Interviewer: The target is a Kazal-like domain-containing protein from Bacteroidota: MNTLYKYLLFSIIVFIGCSENDSDEVCKGPTMEMPCTKEYRPVCGCDGVTYSNDCVAKSEGIINWTEGVCSN

The starting antibody Fv, numbered sequentially along each chain, is: VH: EVQLEESGPELVRPGTSVKISCKASGYTFTNYFIGWVKQRPGHGFEWIGDILPAIGETTNNEKFRGKAILTADTSSSTAYMQLSSLTSEDSAVYFCARVAQRSNAMDYWGQGTSVTVSS VL: DIVLTQAAFSNPVTLGASASISCRSSKSVLHPSGNNLLYWYLQKPGQSPQLLIYQASNRFSGAPDRFSGSGSGTDFTLRISRVEAEDVGVYYCAQDLSLPPTFGGGTKLEIK

This is the structural model for those sequences.
């Protein structure tokens, strides 16, 4: 297959997979009791809050996050 | 070597507040939770809460809601616990301890701060 | 809250003999990962607690190899082989499976 198909597939994948601005209503569900480690491996929740690790974010009801501290 | 040095003993009146310090050295202060524990004769140990200095995240025992406030100052590598509205029930030895990241054990402890609330 | 029950005193032991200290939990402290979130601390007279055992059976690097932990779920044992005079103190179990973390009432090691 030629280079044109690669660009079309790349463009489609990028547009489909790049929605990171979901609403806060979708982001935060019910809290839950989860025994988490005290490891510091921070994540930035979809609510814009930094959590100490992904387990803690999940226990607070956060459904999506990225690795690292939130910017600003 | 990891060390936690707590502030000295406190003799205080009922209804006042006290702030206990816990100065850490020998490790990366911001990356470990500091837990706080109360010890009274006849009541054993009670967990108060913990704090992660890097982001100010706290977990608190419901029993101490409104009694204990946990803070940290990363510039001085010092954790603090403020106890408010003191009563004789707050007379105890208070320990800070570092919480190990993977095991959650309190692996290094301060020497303890005695608080005496005179009635 | 998870209640940890310990006898207030150990069976008296002679120096050089072994001792066992029991801890019973009101609920399982077994984490889904397979670790028992159960800890042993020693408080010597006039001192702060020191960690001996984490996650039921792992010896902390600062603890003498005479100390070992065993058990799972609700029943746990700290074993001290070849008891020495410096082992005198109160032994506490603690759990961190459920909030709040809780401690047992402590078991005082008695030497006869």
């Amino acid at each position: 297959m030629n280079t044109l198909y690669k660009y079309l597939l790349f463009s489609i994948i990028v547009f489909i997979g790049c929605s990171e601005n979901d609403s806060d209503e979708v982001c935060k569900g019910p809290t839950m009791e989860m025994p988490c480690t005290k490891e510091y491996r921070p994540v930035c929740g979809c609510d814009g809050v930094t959590y100490s690790n992904d387990c803690v974010a999940k226990s607070e009801g956060i459904i999506n996050w990225t690795e690292g501290v939130c910017s600003n | 070597e990891v060390q936690l040095e707590e502030s000295g003993p406190e003799l205080v009146r009922p209804g006042t507040s006290v702030k206990i310090s816990c100065k850490a050295s020998g490790y990366t202060f911001t990356n470990y939770f500091i837990g706080w524990v109360k010890q009274r004769p006849g009541h054993g140990f009670e967990w108060i809460g913990d704090i992660l200095p890097a982001i100010g995240e706290t977990t608190n025992n419901e029993k101490f809601r409104g009694k204990a406030i946990l803070t940290a100052d990363t510039s001085s590598s010092t954790a603090y616990m403020q106890l408010s509205s003191l009563t004789s029930e707050d007379s105890a030895v208070y320990f800070c301890a570092r919480v190990a990241q993977r095991s959650n054990a309190m692996d290094y402890w301060g020497q303890g701060t005695s608080v005496t609330v005179s009635s | 809250d998870i209640v940890l029950t310990q006898a207030a005193f150990s069976n008296p032991v002679t120096l050089g003999a072994s001792a066992s200290i029991s801890c019973r939990s009101s609920k399982s402290v077994l984490h889904p990962s397979g670790n028992n979130l159960l800890y042993w601390y020693l408080q010597k007279p006039g001192q702060s607690p020191q960690l001996l055992i984490y996650q039921a059976s792992n010896r902390f690097s600062g603890a003498p190899d005479r100390f070992s932990g065993s058990g799972s779920g609700t029943d746990f044992t700290l074993r001290i082989s070849r008891v020495e005079a410096e082992d005198v103190g109160v032994y506490y179990c603690a759990q961190d499976l459920s909030l709040p973390p809780t401690f047992g009432g402590g078991t005082k090691l008695e030497i006869k």

Designer: All structures and outcomes here are computed by a prediction model, and real binding may differ.

Interviewer: The first trial pairs heavy Arg102Thr, in CDR-H3, with light Ser98Phe, in CDR-L3. The arginine forms a salt bridge with target Glu39, and the serine hydrogen-bonds to target Glu33. What happens?

Designer: The pair is predicted to be deleterious, so the starting design remains the parent sequence. No reliable pose emerges. Both substitutions give up polar contacts, but their effects cannot be separated.

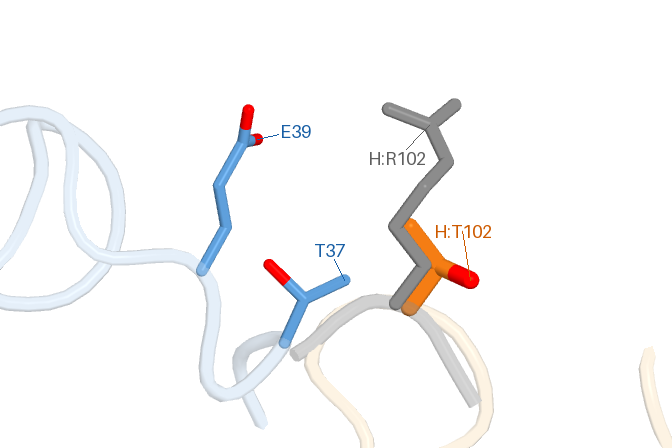
Heavy Arg102Thr beside target Thr37 and Glu39, with the old side chain gray, the new one orange and target residues blue. Only one of the repeated predictions is pictured each time, with dashes for its possible hydrogen bonds; the text counts only contacts that most of the models share.

Interviewer: What about heavy Glu57Asp with light Ser98Asp and Leu99Glu? Glu57, in CDR-H2, hydrogen-bonds to the side chain and backbone of target Ser52. Ser98 bonds to target Glu33, which Leu99 grazes.

Designer: The variant is predicted to bind more weakly, and its placement is uncertain. Aspartate may be too short to reach Ser52, and the new light-chain acids may repel Glu33.

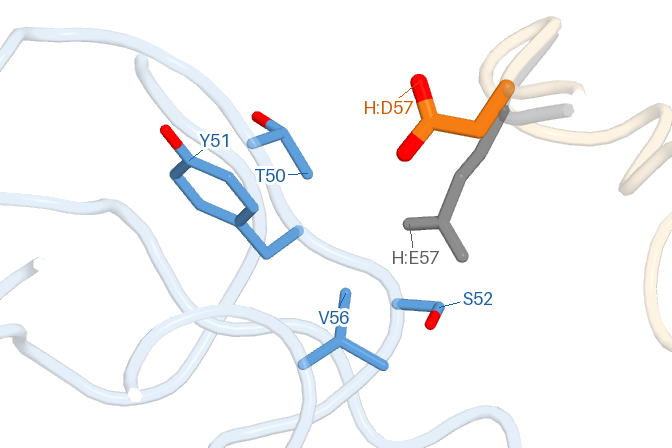
Heavy Glu57Asp laid onto the earlier pose, near target Thr50, Tyr51, Ser52 and Val56.

Interviewer: Take heavy Asp50Ser and Asn104Thr. Asp50 forms a salt bridge with target Lys38. Asn104 hydrogen-bonds to the backbone of target Cys36 and Lys38, and lies against Thr37 and Lys38.

Designer: These are predicted to be strongly deleterious, with no dependable pose. Serine lacks the charge and threonine lacks the amide, so the hold around Lys38 probably suffers.

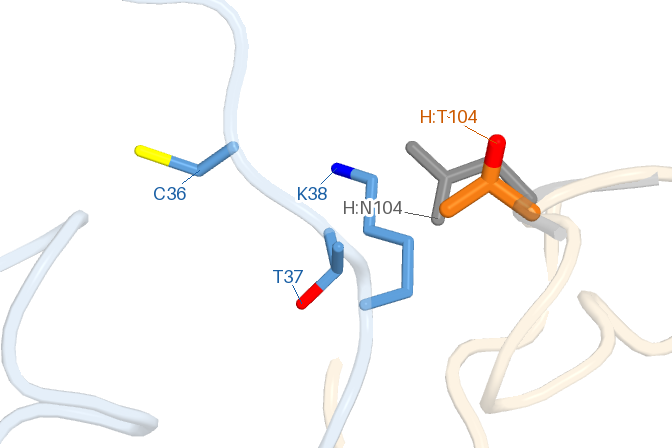
Heavy Asn104Thr laid onto the earlier pose, near target Cys36, Thr37 and Lys38.

Interviewer: Light Ser98Phe returns, alongside light Ser33Gly and Pro100Arg. Of the old residues, only Ser98 has a steady contact, its bond to target Glu33.

Designer: This combination is predicted to be beneficial and becomes the parent sequence. Phe98 lies across target Glu33, Met34 and Pro35, while Gly33 and Arg100 make no lasting contact. Light Pro32 now meets target Pro35, light Leu99 meets target Cys36, and light Asp96 forms a salt bridge with target Lys38, although heavy Gln101 stops packing against that lysine. An aromatic ring plausibly suits this largely nonpolar stretch, but the credit belongs to the set.

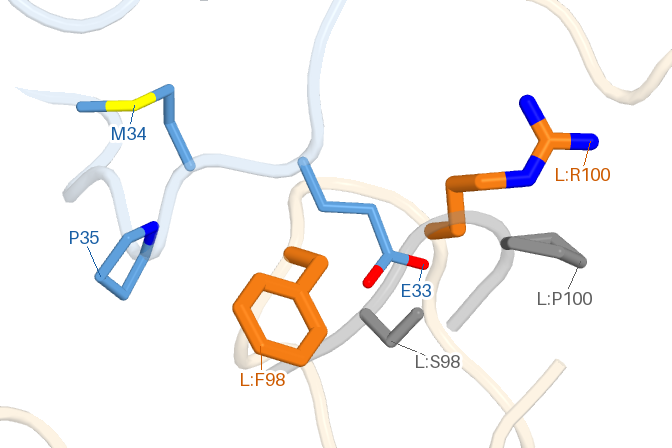
Light Ser98Phe and Pro100Arg near target Glu33, Met34 and Pro35, with the old binder laid onto the new pose.

Interviewer: How do heavy Ile55Pro, Gln101Met and Arg102Ala fare? Ile55 nestles against target Tyr40, Thr50, Tyr51 and Ser52. Gln101 makes backbone-to-backbone hydrogen bonds with target Lys38 and Glu39 and leans on Glu39. Arg102 now just brushes target Thr37.

Designer: Much weaker binding is predicted, and the model cannot settle on a pose. Proline could distort CDR-H2 and sacrifice the isoleucine's broad contact, though the other substitutions may contribute.

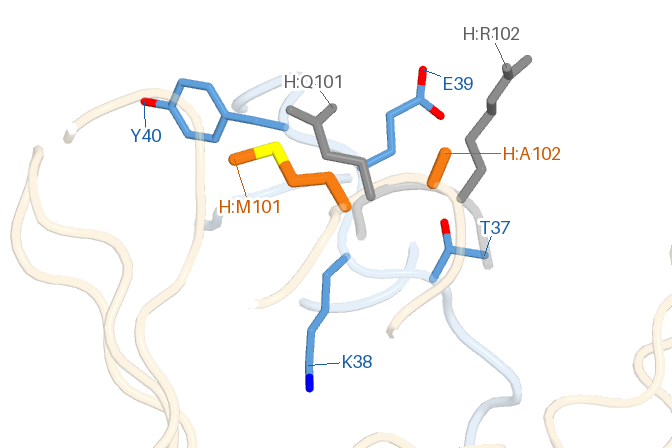
Heavy Gln101Met and Arg102Ala near target Thr37, Lys38, Glu39 and Tyr40.

Interviewer: And heavy Gln101Arg alone, at that same position beside target Lys38 and Glu39?

Designer: It is predicted to be deleterious. Arginine keeps the backbone bonds and packing and adds a salt bridge to Glu39, while heavy Asn31 loses touch with target Tyr40. Perhaps that loss matters more, since an exposed salt bridge often gains little in competition with water.

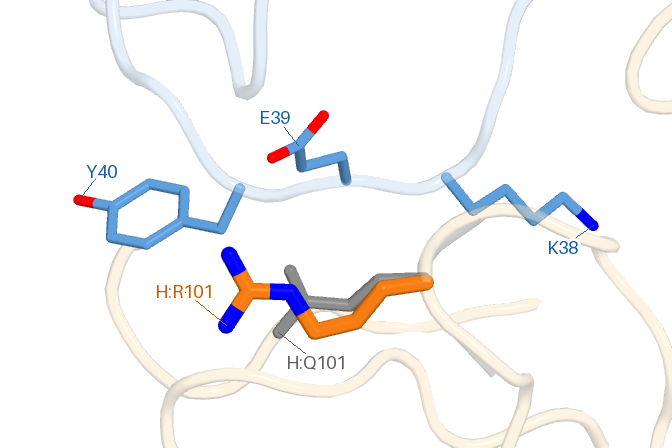
Heavy Gln101Arg near target Lys38, Glu39 and Tyr40.

Interviewer: Light Pro101Ala changes a CDR-L3 residue that only skims target Lys38. What follows?

Designer: The variant is predicted to bind more tightly and is the new parent sequence. Alanine has no steady target contact, so the contacts do not explain the gain. Removing the proline ring may let the loop settle better.

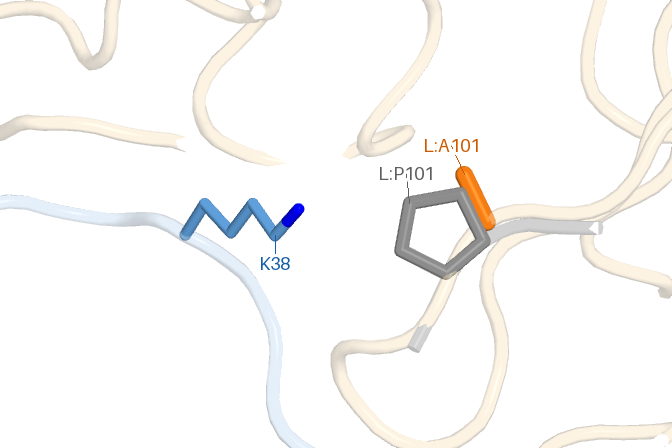
Light Pro101Ala near target Lys38.

Interviewer: Consider heavy Phe33Leu and Ala100Val with light Leu99His. Phe33, in CDR-H1, presses against target Lys38 and Ser52. Ala100 has no regular contact, and Leu99 rests on target Cys36 and Lys38.

Designer: The set is predicted to be strongly deleterious and yields no trustworthy pose. Losing a flat ring beside the lysine, or putting a polar group against the cysteine, could be responsible.

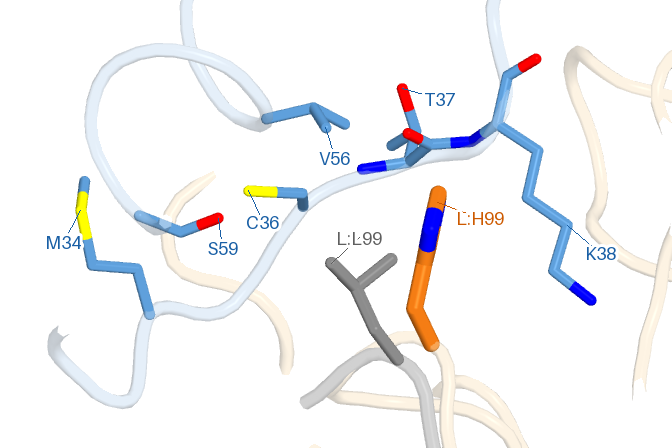
Light Leu99His near target Met34, Cys36, Thr37, Lys38, Val56 and Ser59.

Interviewer: What of heavy Gln101Gly with light Phe98Lys? Gln101 pairs with the backbone of target Lys38 and Glu39, and Phe98 covers target Glu33, Met34 and Pro35.

Designer: Binding is predicted to be far weaker, with the pose unresolved. Glycine may loosen the backbone pairing, and lysine may replace the ring poorly despite the nearby glutamate.

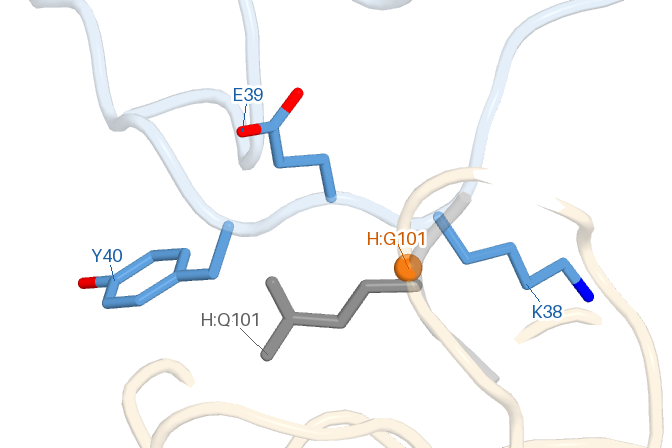
Heavy Gln101Gly near target Lys38, Glu39 and Tyr40.

Interviewer: Heavy Phe33Leu now comes with light Leu99Lys. Both old residues touch target Lys38, with Phe33 also on Ser52 and Leu99 on Cys36.

Designer: This too is predicted to be strongly deleterious, without a credible pose. A positive charge near Lys38 may be unwelcome. Phe33Leu is shared by both variants that replace this ring, which makes it suspect, but it never appears alone.

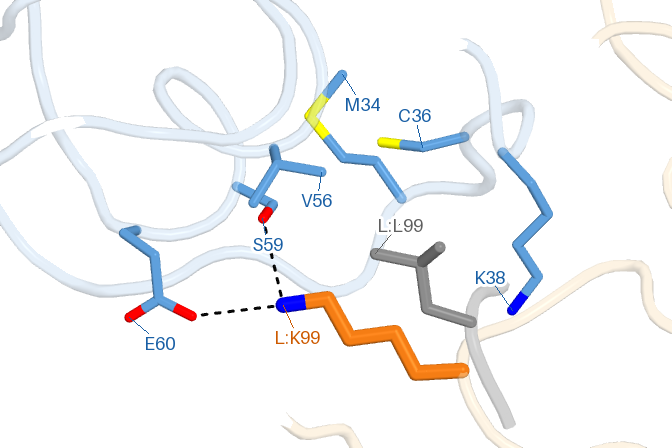
Light Leu99Lys near target Met34, Cys36, Lys38, Val56, Ser59 and Glu60.

Interviewer: Next are heavy Phe29Val and light Asp96Tyr. Phe29 has no stable target contact, while Asp96 has its salt bridge with target Lys38.

Designer: Together they are predicted to be beneficial, and both enter the parent sequence. Tyr96 hydrogen-bonds to Lys38 and packs against it. Heavy Gln101 regains its packing on the lysine as light Leu99 loses its own. Tyrosine may suit both the lysine's charged tip and its hydrocarbon stem, with heavy Asp50 still supplying a countercharge. Val29 stays out of contact, though an indirect contribution is possible.

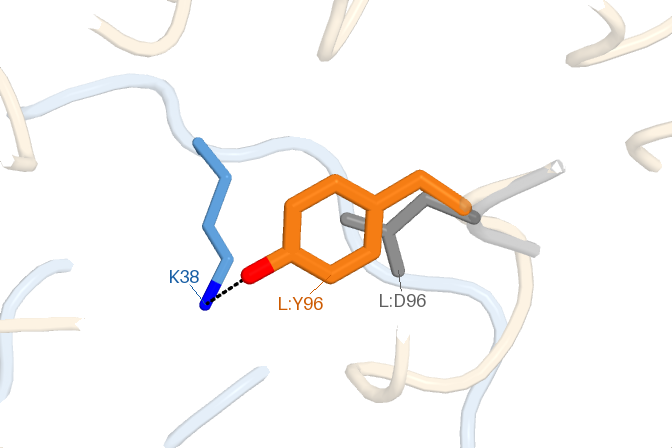
Light Asp96Tyr near target Lys38.

Interviewer: What happens with light Phe98Asn and Leu99Val? The old pair covers target Glu33, Met34, Pro35 and Cys36.

Designer: They are predicted to weaken binding. Asn98 only brushes Met34 and Pro35, and Val99 touches Glu33 instead of Cys36. The smaller side chains seem to leave this stretch poorly covered.

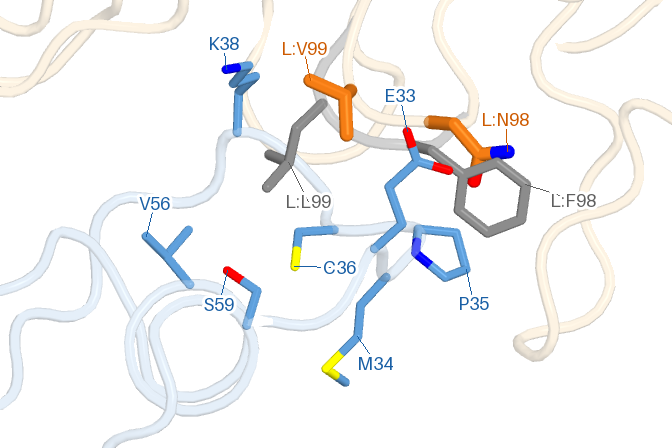
Light Phe98Asn and Leu99Val near target Glu33, Met34, Pro35, Cys36, Lys38, Val56 and Ser59.

Interviewer: Heavy Arg102Thr reappears, with heavy Ser103Asp. In the current parent sequence, Arg102 forms a salt bridge with target Glu39, and Ser103 has no consistent contact.

Designer: The pair is predicted to bind more tightly and is carried forward. Thr102 merely grazes target Thr37, and Asp103 makes no steady contact, so direct contacts do not account for it. The salt bridge appears dispensable here. Arg102Thr and light Ser98Phe, unfavorable together in the first trial, now coexist in the parent sequence, suggesting that context matters.

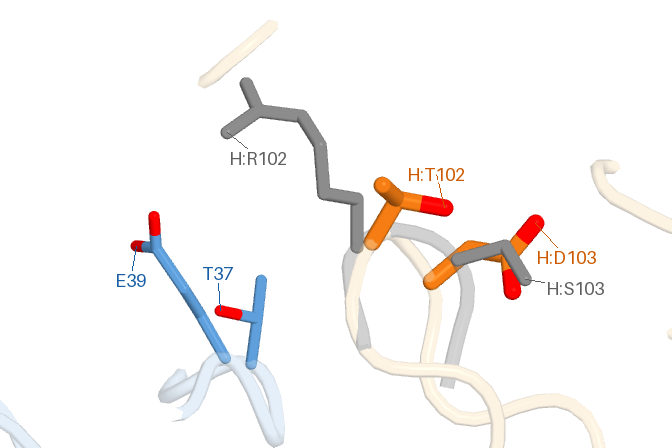
Heavy Arg102Thr and Ser103Asp near target Thr37 and Glu39.

Interviewer: How about heavy Asn31Glu and Leu52Phe? Both old residues sit against target Tyr40, and Leu52 also touches target Ser52.

Designer: The effect is predicted to be deleterious. Glu31 falls out of contact, and Phe52 keeps only Tyr40. Heavy Ala54 loses Tyr40, and heavy Gln101 stops packing on target Lys38 and Glu39. The larger residues may disturb a close fit around the tyrosine.

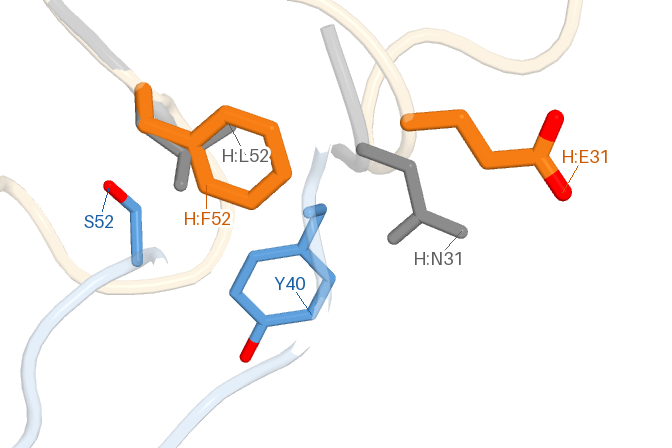
Heavy Leu52Phe and Asn31Glu near target Tyr40 and Ser52.

Interviewer: Take heavy Asn104Arg with light Leu99Phe. Asn104 holds the backbone of target Cys36 and Lys38 and packs on Thr37 and Lys38, while Leu99 rests on Cys36.

Designer: These are predicted to bind much more weakly. Arg104 bonds to the backbone of target Pro35 and Cys36 and lies against Pro35 and Lys38, while Phe99 meets target Glu33 instead of Cys36. Light Leu97 loses Pro35, and heavy Gln101 loses a bond to the backbone of target Tyr40. Asparagine's short amide may fit this backbone in a way neither arginine nor the earlier threonine can.

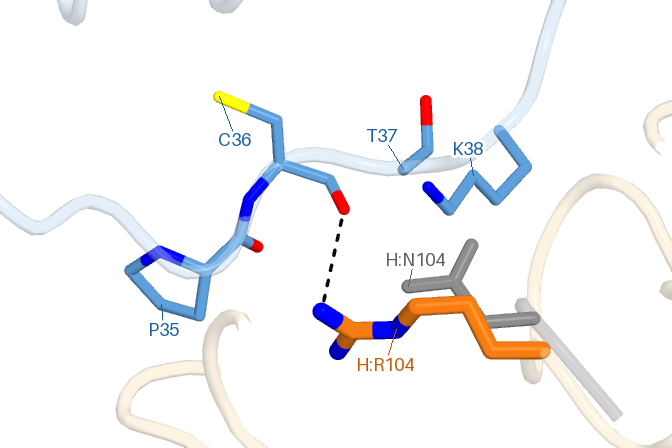
Heavy Asn104Arg near target Pro35, Cys36, Thr37 and Lys38.

Interviewer: What about heavy Phe33Glu and Gln101Asn? Phe33 contacts target Lys38 and Ser52. Gln101 packs on target Lys38 and Glu39 and bonds to their backbone and that of Tyr40.

Designer: They are predicted to be deleterious. Glu33 of the heavy chain packs on Lys38 and forms a salt bridge with it, but misses Ser52. Asn101 retains only the Lys38 packing and the Glu39 backbone bond, and heavy Asn31 loses Tyr40. The added charge pair apparently cannot repay those losses.

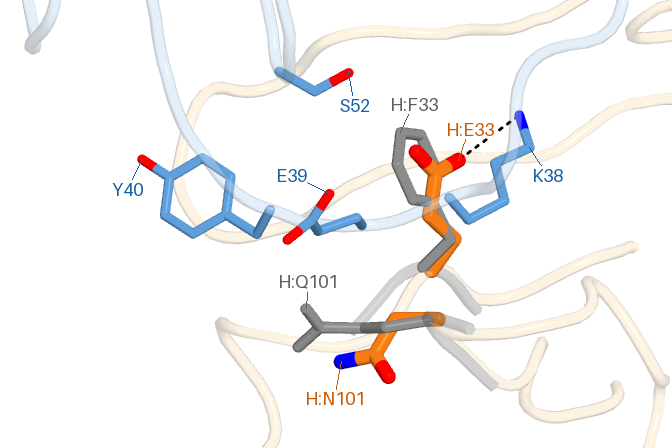
Heavy Gln101Asn and Phe33Glu near target Lys38, Glu39, Tyr40 and Ser52.

Interviewer: And heavy Asn31Asp with Leu52Lys, again replacing residues on target Tyr40 and, for the leucine, target Ser52?

Designer: Weaker binding is predicted. Asp31 has no steady contact, Lys52 touches only Tyr40, and heavy Ala54 loses that ring. As before, the surroundings of Tyr40 seem to prefer the original compact, uncharged residues.

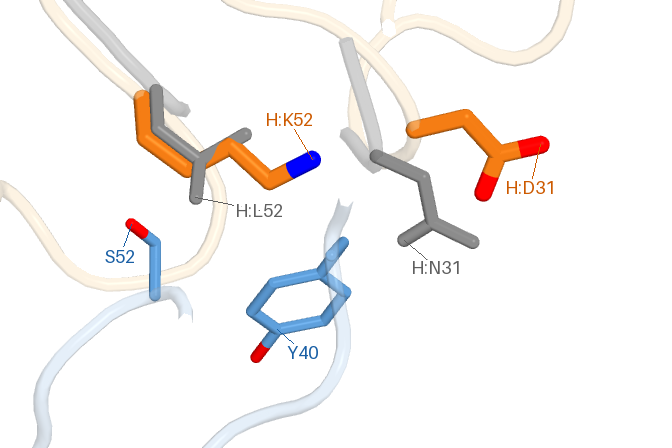
Heavy Leu52Lys and Asn31Asp near target Tyr40 and Ser52.

Interviewer: Which design comes out best overall?

Designer: The one carrying heavy Phe29Val, Arg102Thr and Ser103Asp with light Ser33Gly, Asp96Tyr, Ser98Phe, Pro100Arg and Pro101Ala. It is predicted to bind much more tightly than the start, with a confidently modelled interface.

Its sequence is: VH: EVQLEESGPELVRPGTSVKISCKASGYTVTNYFIGWVKQRPGHGFEWIGDILPAIGETTNNEKFRGKAILTADTSSSTAYMQLSSLTSEDSAVYFCARVAQTDNAMDYWGQGTSVTVSS VL: DIVLTQAAFSNPVTLGASASISCRSSKSVLHPGGNNLLYWYLQKPGQSPQLLIYQASNRFSGAPDRFSGSGSGTDFTLRISRVEAEDVGVYYCAQYLFLRATFGGGTKLEIK

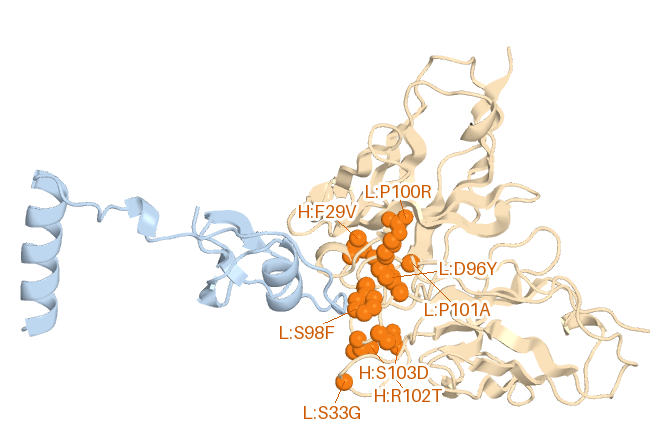
The final complex, with the target pale blue, the binder pale orange and side chains that differ from the start as orange spheres.

Interviewer: What does this target want from a binder?

Designer: The predictions favor surrounding target Lys38 with an acid at heavy 50, aromatic rings at heavy 33 and light 96, and support from heavy Val99 and Thr59. The target backbone from Cys36 to Tyr40 is best met by the neutral amides of heavy Asn104 and Gln101.

On one side, target Tyr40 suits uncharged heavy Asn31, Leu52, Ala54 and Ile55, with heavy Glu57 reaching target Ser52. On the other, target Glu33 through Cys36 suits broad, mostly nonpolar cover from light Phe98, Leu97, Leu99, Pro32 and His31.

The predictions disfavor charges at light 98 and 99 or heavy 31 and 52, resizing the amides at heavy 101 and 104, and trading packing for extra salt bridges. Most substitutions come in groups, so these preferences remain inferences.